Designing an antibody Fv against a Nitrospinota glutaredoxin

The target is a glutaredoxin from Nitrospinota, possibly a single domain of it: MKSISLIYSSSCPNYKPTRQMLEEIGLAFIEINQDDLHEGCFGKNFSSPTVLVDNDIVIFGGETDSSEGACTTNLPDNEELRNLLSGLT

The starting Fv has these heavy-chain and light-chain sequences: VH: EVQLVQSGPEVKKPGASIKVSCRASGYTFRRFGITWVRQAPGQGLEWMGWINSYNGKTNSAQKFQGRVTMTTDTSTSTAYMEVRSLRSDDTAVYYCARFGGGLTGDEEDDYWGQGTLVTVSS VL: DIVMTQSPLSLPVTLGQPASISCRSSRGLDTSNGINHLNWFQQRPGQSPRRLIHNASNRDSGVPDRFSGSGSRTDFTLKISRVEAEDVGVYYCMQTKDDPYTFGQGTKVEIK

Computed backbone of the complex, before any changes:
């Protein structure tokens, strides 16, 4: 069973369209709010938003050297996200 | 099962260096940071620093900056902590630990190495 | 640095009786979402530490329910509802809100 994680920070509100798209696709996912993580946590290493499968495979977003304020650019639209997630259900 | 196994005890002279190893098994090493904590004889716990096993980023307590180096080797799932310019007050048990620091920060149990006694005496 | 202050530093208890340990921080440990980055550790004689509580009140796996954590911001408490012989050891609070992470001084729990 594959898991989907949405990693985000409130300082980068551009995650909200991604959350909406995941909900519309109807896939179960776990939200990981970086604001609640301490500095040494692996989850802090990602830009906001990042979508992972099985807490490993980056669908979009990714790791950054910046600890805070790293916002993902070039967010997928609904069709792009569906394609990226196709075959994972 | 998760295990952290540390290198054995050492006796060092002042001014020497010590490199303690911490070999991890039973989990995906790069998914969790490693924290180093020491405990002088009869004393409390003292945080030394953490290393992010994925990207190698570190942070350490100010008193250790400049003479402590933390590294990882992902191919062997091993963390290392080196203390240079040892002083007698560096005599302590040195622990590596995985606590917190996973993807979600709070869902995983902690695991500690067995400790490495480093004695610094002339 | 955030200073963590425990009280008492020595806590003799009678088997089967409750025990309570206080930990205070010099700054708030809460996030904007109300998560408190306060941890409680147990170190039994001759052993490595073990975390009992994370995020102020969440028990780690395998920790008996006689252990509970409470509090927020700067004031935190670890309670043992009925002390057992295996609970002898030193208990530490530790904050992970800001680097450097800092421990309290420790509270030695022993059976009187």
């Amino acid at each position: 069973m594959k898991s989907i994680s949405l990693i985000y920070s409130s300082s980068c509100p551009n995650y909200k369209p991604t959350r909406q798209m995941l909900e519309e696709i109807g896939l179960a996912f776990i939200e990981i709010n970086q604001d609640d993580l301490h500095e040494g946590c692996f989850g802090k290493n990602f830009s906001s938003p990042t979508v992972l499968v099985d807490n490993d495979i980056v669908i979009f977003g990714g790791e950054t050297d910046s600890s805070e304020g790293a916002c993902t650019t070039n967010l997928p639209d609904n069709e792009e996200l569906r394609n990226l997630l196709s075959g994972l259900t | 099962e998760v295990q952290l196994v540390q290198s054995g005890p050492e006796v060092k002279k002042p001014g020497a260096s010590i490199k303690v190893s911490c070999r991890a098994s039973g989990y995906t090493f790069r998914r969790f940071g490693i924290t180093w904590v020491r405990q002088a004889p009869g004393q409390g716990l003292e945080w030394m620093g953490w290393i992010n096993s994925y990207n190698g980023k570190t942070n350490s307590a100010q008193k250790f900056q400049g003479r402590v180096t933390m590294t990882t080797d992902t191919s062997t799932s091993t963390a290392y902590m080196e203390v240079r310019s040892l002083r007698s007050d560096d005599t302590a048990v040195y622990y590596c630990a995985r606590f917190g620091g996973g993807l979600t920060g709070d869902e995983e149990d902690d695991y500690w190495g067995q400790g490495t006694l480093v004695t610094v005496s002339s | 640095d955030i200073v963590m202050t425990q009280s008492p530093l020595s806590l003799p208890v009678t088997l089967g009786q409750p025990a309570s340990i206080s930990c205070r921080s010099s700054r708030g440990l809460d996030t904007s979402n109300g998560i408190n980055h306060l941890n409680w550790f147990q170190q039994r004689p001759g052993q490595s530490p073990r975390r009992l509580i994370h995020n102020a009140s969440n028990r780690d796996s395998g920790v008996p329910d006689r252990f509970s954590g409470s509090g927020s911001r700067t004031d935190f408490t670890l309670k043992i509802s009925r002390v057992e012989a295996e609970d002898v050891g030193v208990y530490y609070c530790m904050q992970t809100k800001d680097d450097p992470y800092t421990f309290g001084q420790g509270t030695k729990v022993e059976i009187k």

The site centers on target residues Asp36 to Phe42, alongside Ile32, Leu52, Asn55, Asp56 and Glu63. The heavy chain covers Phe42 and its surroundings, while the light chain meets Asp36 and His38. Numbering is sequential along each chain and follows no antibody scheme.

All structures and outcomes here come from computer prediction, not experiment. Each variant is built on and compared with the reference, the best design so far, and its changes are kept only if it improves on it.

The first variant changes heavy-chain arginine 31 to lysine and glycine 102 to leucine. Arg31 lies against target Phe42, hydrogen-bonds to the Asn55 backbone and forms a salt bridge with Asp56; Gly102 shares a backbone hydrogen bond with Phe42. This variant is predicted to bind less tightly than the reference. The model cannot place it reliably. Lysine may not reproduce arginine's spread of hydrogen bonds, or leucine may crowd the close backbone approach.

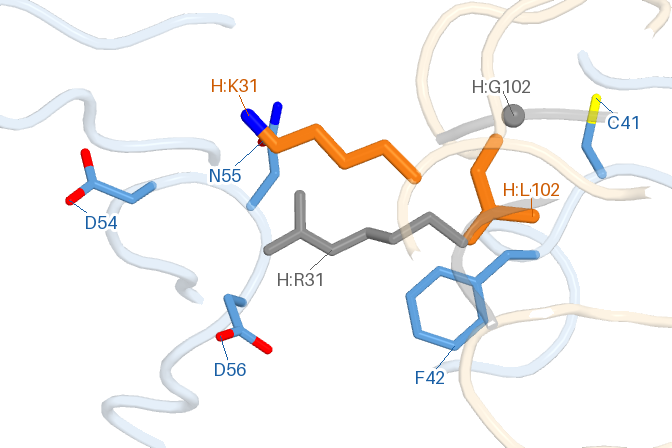
Heavy-chain arginine 31 to lysine and glycine 102 to leucine near target Phe42, Asn55 and Asp56, with old side chains gray, new ones orange and target residues blue. Only one of the repeated predictions is pictured each time, with dashes for its possible hydrogen bonds; some don't hold up in repeat predictions, and the text doesn't count them.

Next come light-chain asparagine 33 to histidine and threonine 96 to glutamine. Asn33 hydrogen-bonds to target Asp36, and Thr96 rests against His38. Predicted binding is on par with the reference. Both new residues keep those contacts, probably because histidine can also donate a hydrogen bond and glutamine can lie along the target's ring.

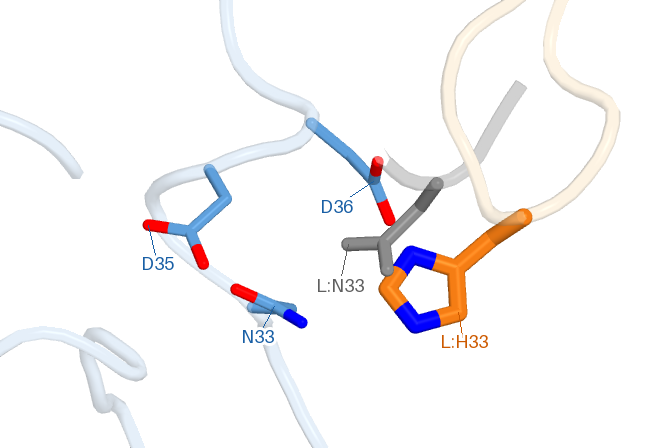
Light-chain asparagine 33 to histidine beside target Asp35 and Asp36.

Heavy-chain glycine 101 to phenylalanine is paired with leucine 103 to phenylalanine. Gly101 bonds to the backbone of target Phe42, and Leu103 nestles among Ile32, Phe42, Leu52 and Asn55. Modelled binding holds steady. Phe103 leaves Ile32 but reaches target Ile7, Gly43 and Phe46, while Phe101 only grazes Phe42 and heavy-chain Arg31 loses Asp56. The added hydrophobic packing may offset the lost polar contacts.

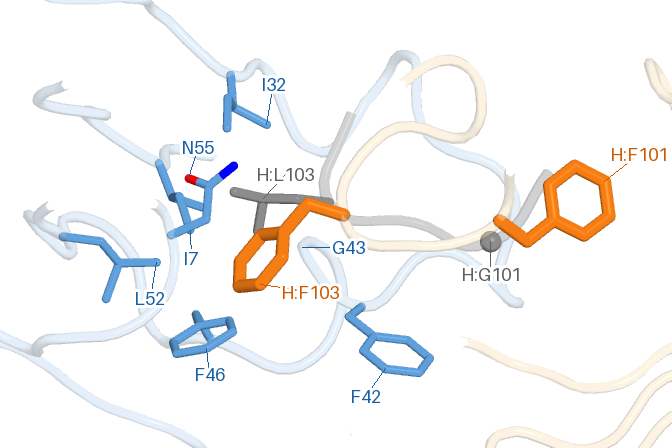
Heavy-chain glycine 101 and leucine 103, each changed to phenylalanine, with target Ile7, Ile32, Phe42 and Phe46.

Another variant changes light-chain histidine 37 to phenylalanine and threonine 96 to serine. Both old residues touch target His38, and His37 also hydrogen-bonds to the Asp36 backbone. The binder bearing these changes underperforms the reference in the prediction. No dependable pose emerges, but altering both neighbors of His38 together may leave it poorly supported in this design.

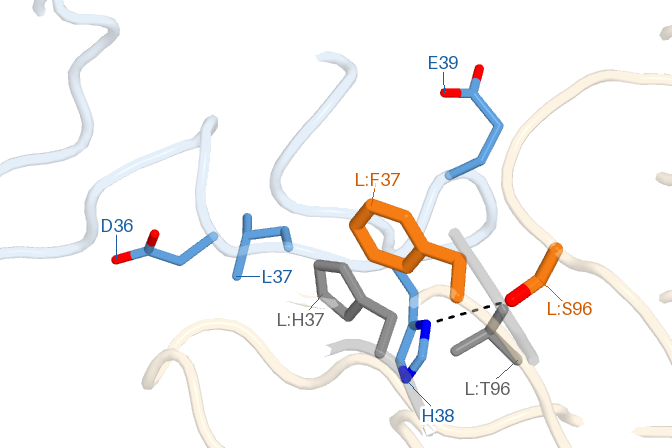
Light-chain histidine 37 to phenylalanine and threonine 96 to serine near target Asp36 and His38.

Heavy-chain Gly102 meets the target Phe42 backbone, and light-chain Ile35 leans on Asp36. If glycine 102 goes to glutamine and isoleucine 35 to serine, binding is expected to be poorer. The docking is uncertain. A second setback involving Gly102 suggests little room for a side chain there, though serine also removes packing surface.

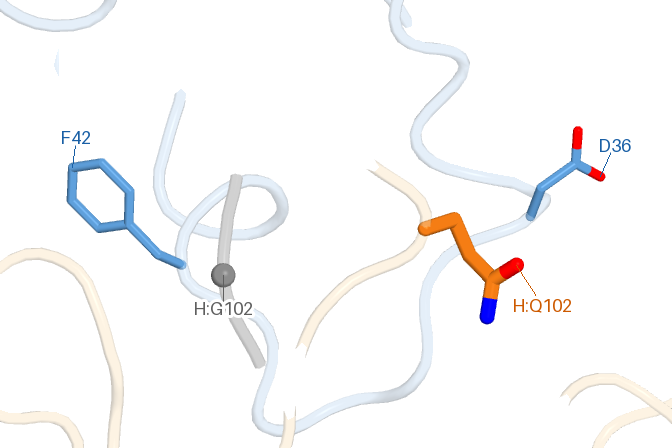
Heavy-chain glycine 102 to glutamine, overlaid on the reference pose, with target Asp36 and Phe42.

Heavy-chain arginine 30 to lysine comes with glycine 101 to serine. Arg30 forms a salt bridge with target Asp56, and Gly101 bonds to the Phe42 backbone. This variant is computed to bind less tightly than the reference, and its position on the target is unresolved. Lysine keeps the charge, and position 101 has already accepted phenylalanine, so neither charge nor bulk offers a simple explanation.

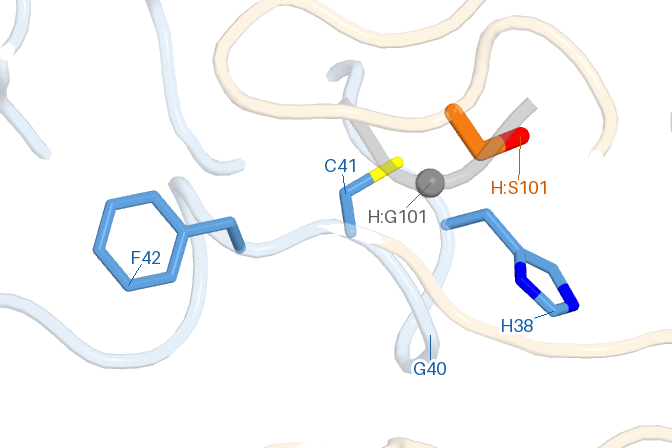
Heavy-chain glycine 101 to serine beside target Gly40, Cys41 and Phe42.

The following pair is heavy-chain glycine 101 to arginine and leucine 103 to valine, affecting the backbone bond to target Phe42 and the packing around Ile32 and Leu52. Predicted binding is weaker than that of the reference. Without a trustworthy pose the cause is open: valine may be too short for the hydrophobic patch, or arginine's charge may be hard to accommodate.

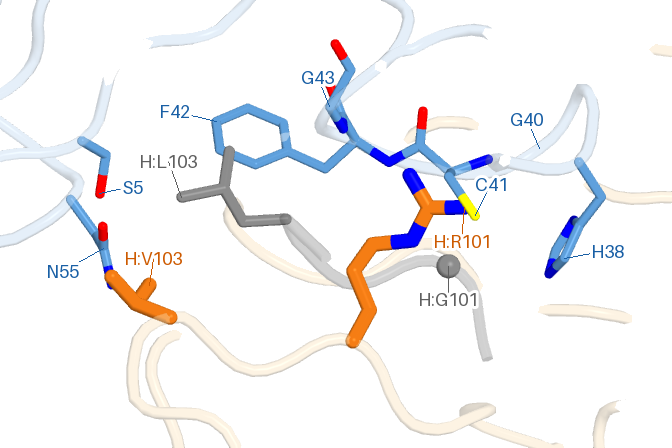
Heavy-chain glycine 101 to arginine and leucine 103 to valine, overlaid on the reference pose, near target His38, Phe42 and Asn55.

Heavy-chain tryptophan 50 to tyrosine is combined with light-chain asparagine 33 to arginine. Trp50 covers target Glu39 and Gly40, and Asn33 bonds to Asp36. Binding drops, according to the model, which settles on no clear arrangement. Tyrosine offers a smaller flat face, and arginine, despite its complementary charge, may be too long for a spot that suits asparagine and histidine.

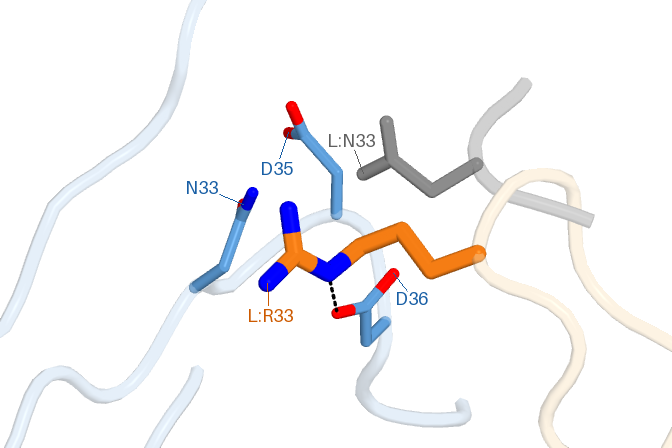
Light-chain asparagine 33 to arginine beside target Asp35 and Asp36.

Heavy-chain leucine 103 to phenylalanine returns, now with light-chain asparagine 33 to tyrosine. Leu103 sits in the patch around target Phe42, and Asn33 holds Asp36. The binder bearing both is predicted to underperform the reference. Its placement is unreliable. Tyrosine may be too bulky beside Asp36, though Phe103 could also depend on the Phe101 that accompanied it before.

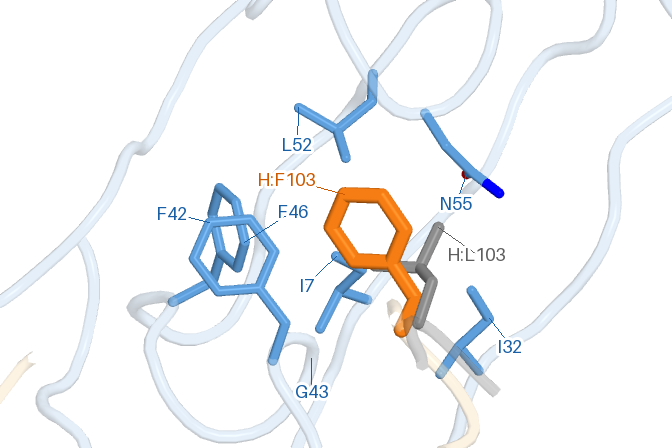
Heavy-chain leucine 103 to phenylalanine among target Ile7, Phe42, Phe46 and Leu52.

Heavy-chain Thr104 touches target Ile32, and light-chain Thr96 touches His38. If threonine 104 goes to histidine and threonine 96 to serine, binding is expected to be better, and this variant becomes the reference. His104 keeps Ile32 and adds a hydrogen bond to target Asn55, while Ser96 makes no lasting contact. Elsewhere in the heavy chain, Trp50 reaches His38, Asn52 bonds to the Gly40 backbone, and Arg30 trades Asp56 for Glu63. A ring that both packs and hydrogen-bonds plausibly suits this half-polar edge, although the two changes are not separated.

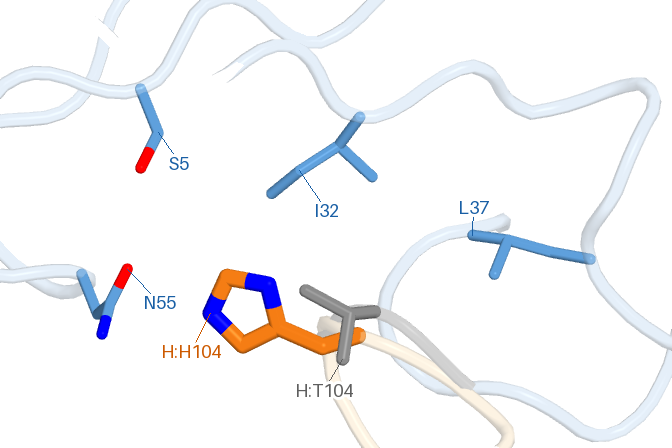
Heavy-chain threonine 104 to histidine with target Ile32, Leu37 and Asn55.

On this background, heavy-chain leucine 103 goes to tryptophan and light-chain aspartate 99 to threonine. Leu103 now also contacts target Phe46 within its patch, and Asp99 hydrogen-bonds to His38. This variant is predicted to bind far less tightly than the reference. No credible complex is found. Tryptophan may overfill the patch, and threonine removes a carboxylate well suited to histidine.

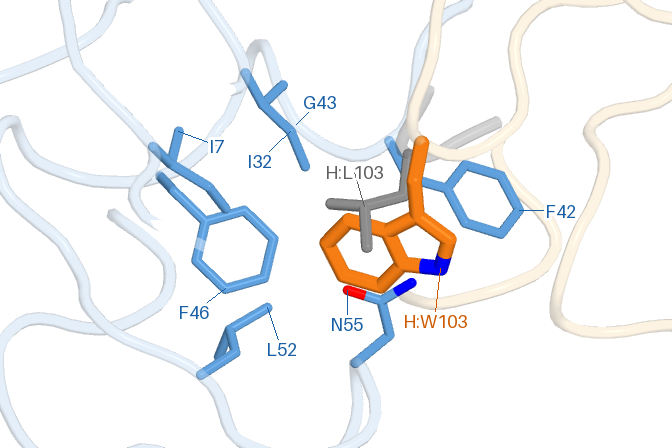
Heavy-chain leucine 103 to tryptophan among target Ile32, Phe42, Phe46 and Leu52.

Next are heavy-chain arginine 30 to asparagine and light-chain isoleucine 35 to leucine. Arg30 pairs with target Glu63, while Ile35 just brushes Asp36. Computed binding is much weaker than that of the reference, with no well-defined pose. Losing a long, positive side chain beside an acidic surface seems the likelier cause, since the leucine change is conservative.

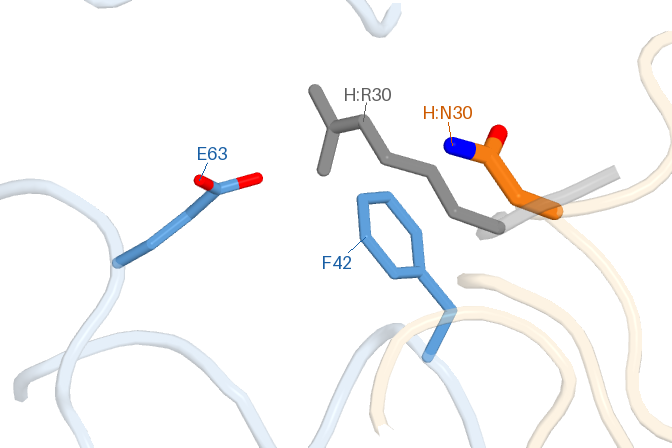
Heavy-chain arginine 30 to asparagine near target Phe42 and Glu63.

Heavy-chain glycine 33 to glutamate is tried with glutamate 108 to aspartate. Neither old residue has a consistent target contact. Modelled binding rises, and both changes pass into the new reference. Glu33 hydrogen-bonds to target His38 and the Cys41 backbone and lies against Gly40, whereas Asp108 stays out of contact. Glutamate probably fills unused space and supplies acceptors to this loop. The gain comes even though heavy-chain Leu103 loses Phe42 and light-chain Asp99 sits near the like-charged target Glu39.

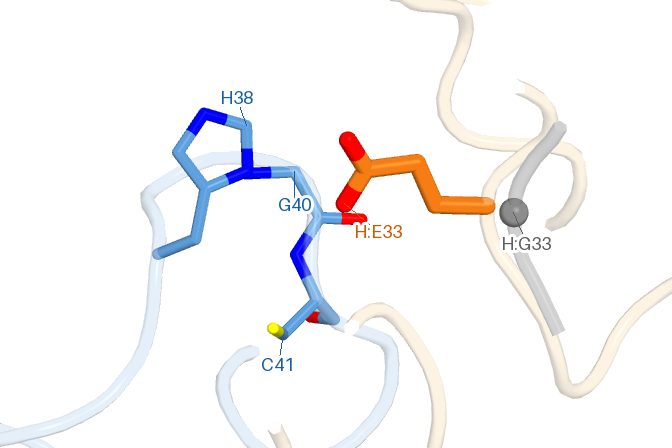
Heavy-chain glycine 33 to glutamate with target His38, Gly40 and Cys41.

Heavy-chain arginine 30 to threonine is then paired with light-chain histidine 37 to phenylalanine. In this reference Arg30 only skims target Phe42, and His37 only skims Asp36. The binder bearing these changes falls far below the reference in the prediction. It cannot be docked with confidence, and such faint contacts do not explain the loss. Every variant replacing Arg30 has fared worse, which hints at a role this pose does not show.

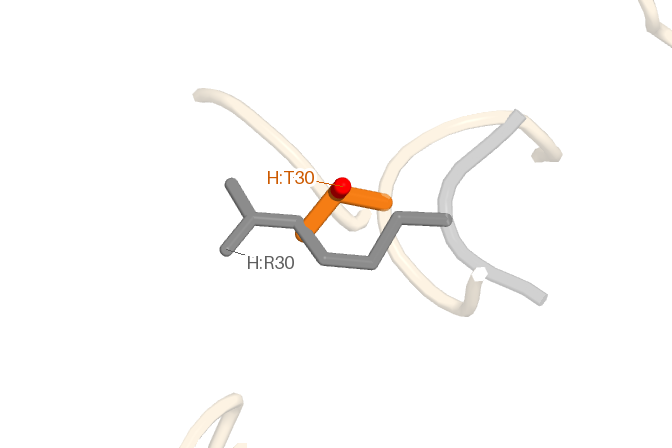
Heavy-chain arginine 30 to threonine, with no target residue near enough to draw.

Heavy-chain Asn52 hydrogen-bonds to target Asn45 and the Gly40 backbone, and heavy-chain Lys57 bonds to Ser67. If asparagine 52 goes to histidine and lysine 57 to leucine, binding is expected to be far poorer. The model gives no firm placement. Histidine may be too large so close to Gly40, and leucine cannot replace lysine's hydrogen bond.

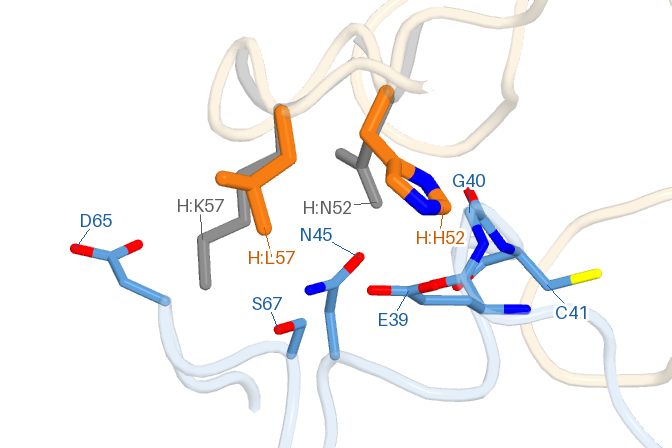
Heavy-chain asparagine 52 to histidine and lysine 57 to leucine, overlaid on the reference pose, near target Gly40, Asn45 and Ser67.

Heavy-chain asparagine 52 to alanine is combined with light-chain histidine 37 to phenylalanine. Asn52 bonds to target Gly40 and Asn45, and His37 makes marginal contact with Asp36. This variant is predicted to bind more tightly than the reference and replaces it. Ala52 gives up the hydrogen bonds but still touches Gly40, and Phe37 rests against Asp36. Heavy-chain Glu33 gains packing on His38 and a bond to the Gly40 backbone, while light-chain Tyr101 loses its bond to His38. The smaller alanine may let Glu33 settle closer. Phe37 also appears in two poorer variants, so its value seems to depend on context.

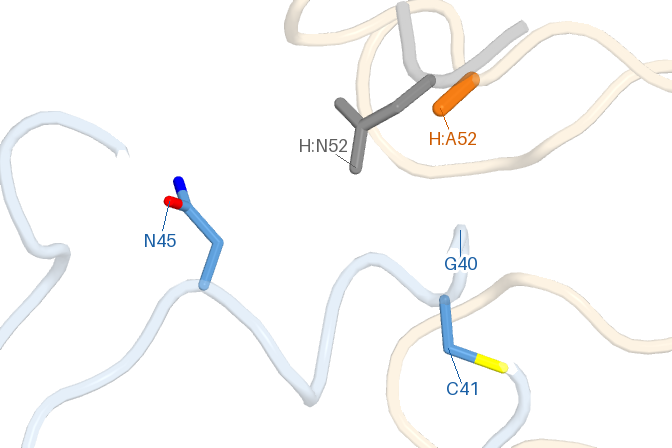
Heavy-chain asparagine 52 to alanine with target Gly40, Cys41 and Asn45.

That variant is the best overall, predicted to bind far better than the start, with moderate confidence in its interface. It carries heavy-chain Glu33, Ala52, His104 and Asp108 with light-chain Phe37 and Ser96: VH: EVQLVQSGPEVKKPGASIKVSCRASGYTFRRFEITWVRQAPGQGLEWMGWIASYNGKTNSAQKFQGRVTMTTDTSTSTAYMEVRSLRSDDTAVYYCARFGGGLHGDEDDDYWGQGTLVTVSS VL: DIVMTQSPLSLPVTLGQPASISCRSSRGLDTSNGINFLNWFQQRPGQSPRRLIHNASNRDSGVPDRFSGSGSRTDFTLKISRVEAEDVGVYYCMQSKDDPYTFGQGTKVEIK

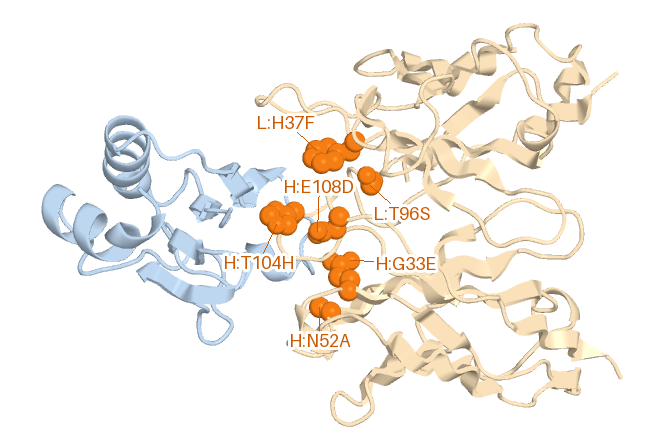
The final complex, with the target pale blue, the binder pale orange and side chains that differ from the start as orange spheres.

Because the changes come in pairs, the preferences for individual positions are inferences. Around target Phe42, the predictions favor heavy-chain glycines at 101 and 102 for backbone hydrogen bonds, leucine at 103 for the patch of Ile32, Phe46 and Leu52, and histidine at 104 to span Ile32 and Asn55. Phenylalanines at 101 and 103 are tolerated together without gain. Heavy-chain Arg30 and Arg31 suit the target's acidic Glu63 and Asp56.

Along target His38 to Cys41, the predictions favor a heavy-chain carboxylate at 33, the broad ring of Trp50 and a small residue at 52, with light-chain Asp99 bonding to His38. Target Asp36 is best served by a compact donor at light-chain 33, asparagine or histidine, with packing from Ile35 and, in the final setting, Phe37. The predictions caution against replacing either arginine, adding a side chain at heavy-chain 102, using valine or tryptophan at 103, or placing bulky residues at heavy-chain 52 or light-chain 33.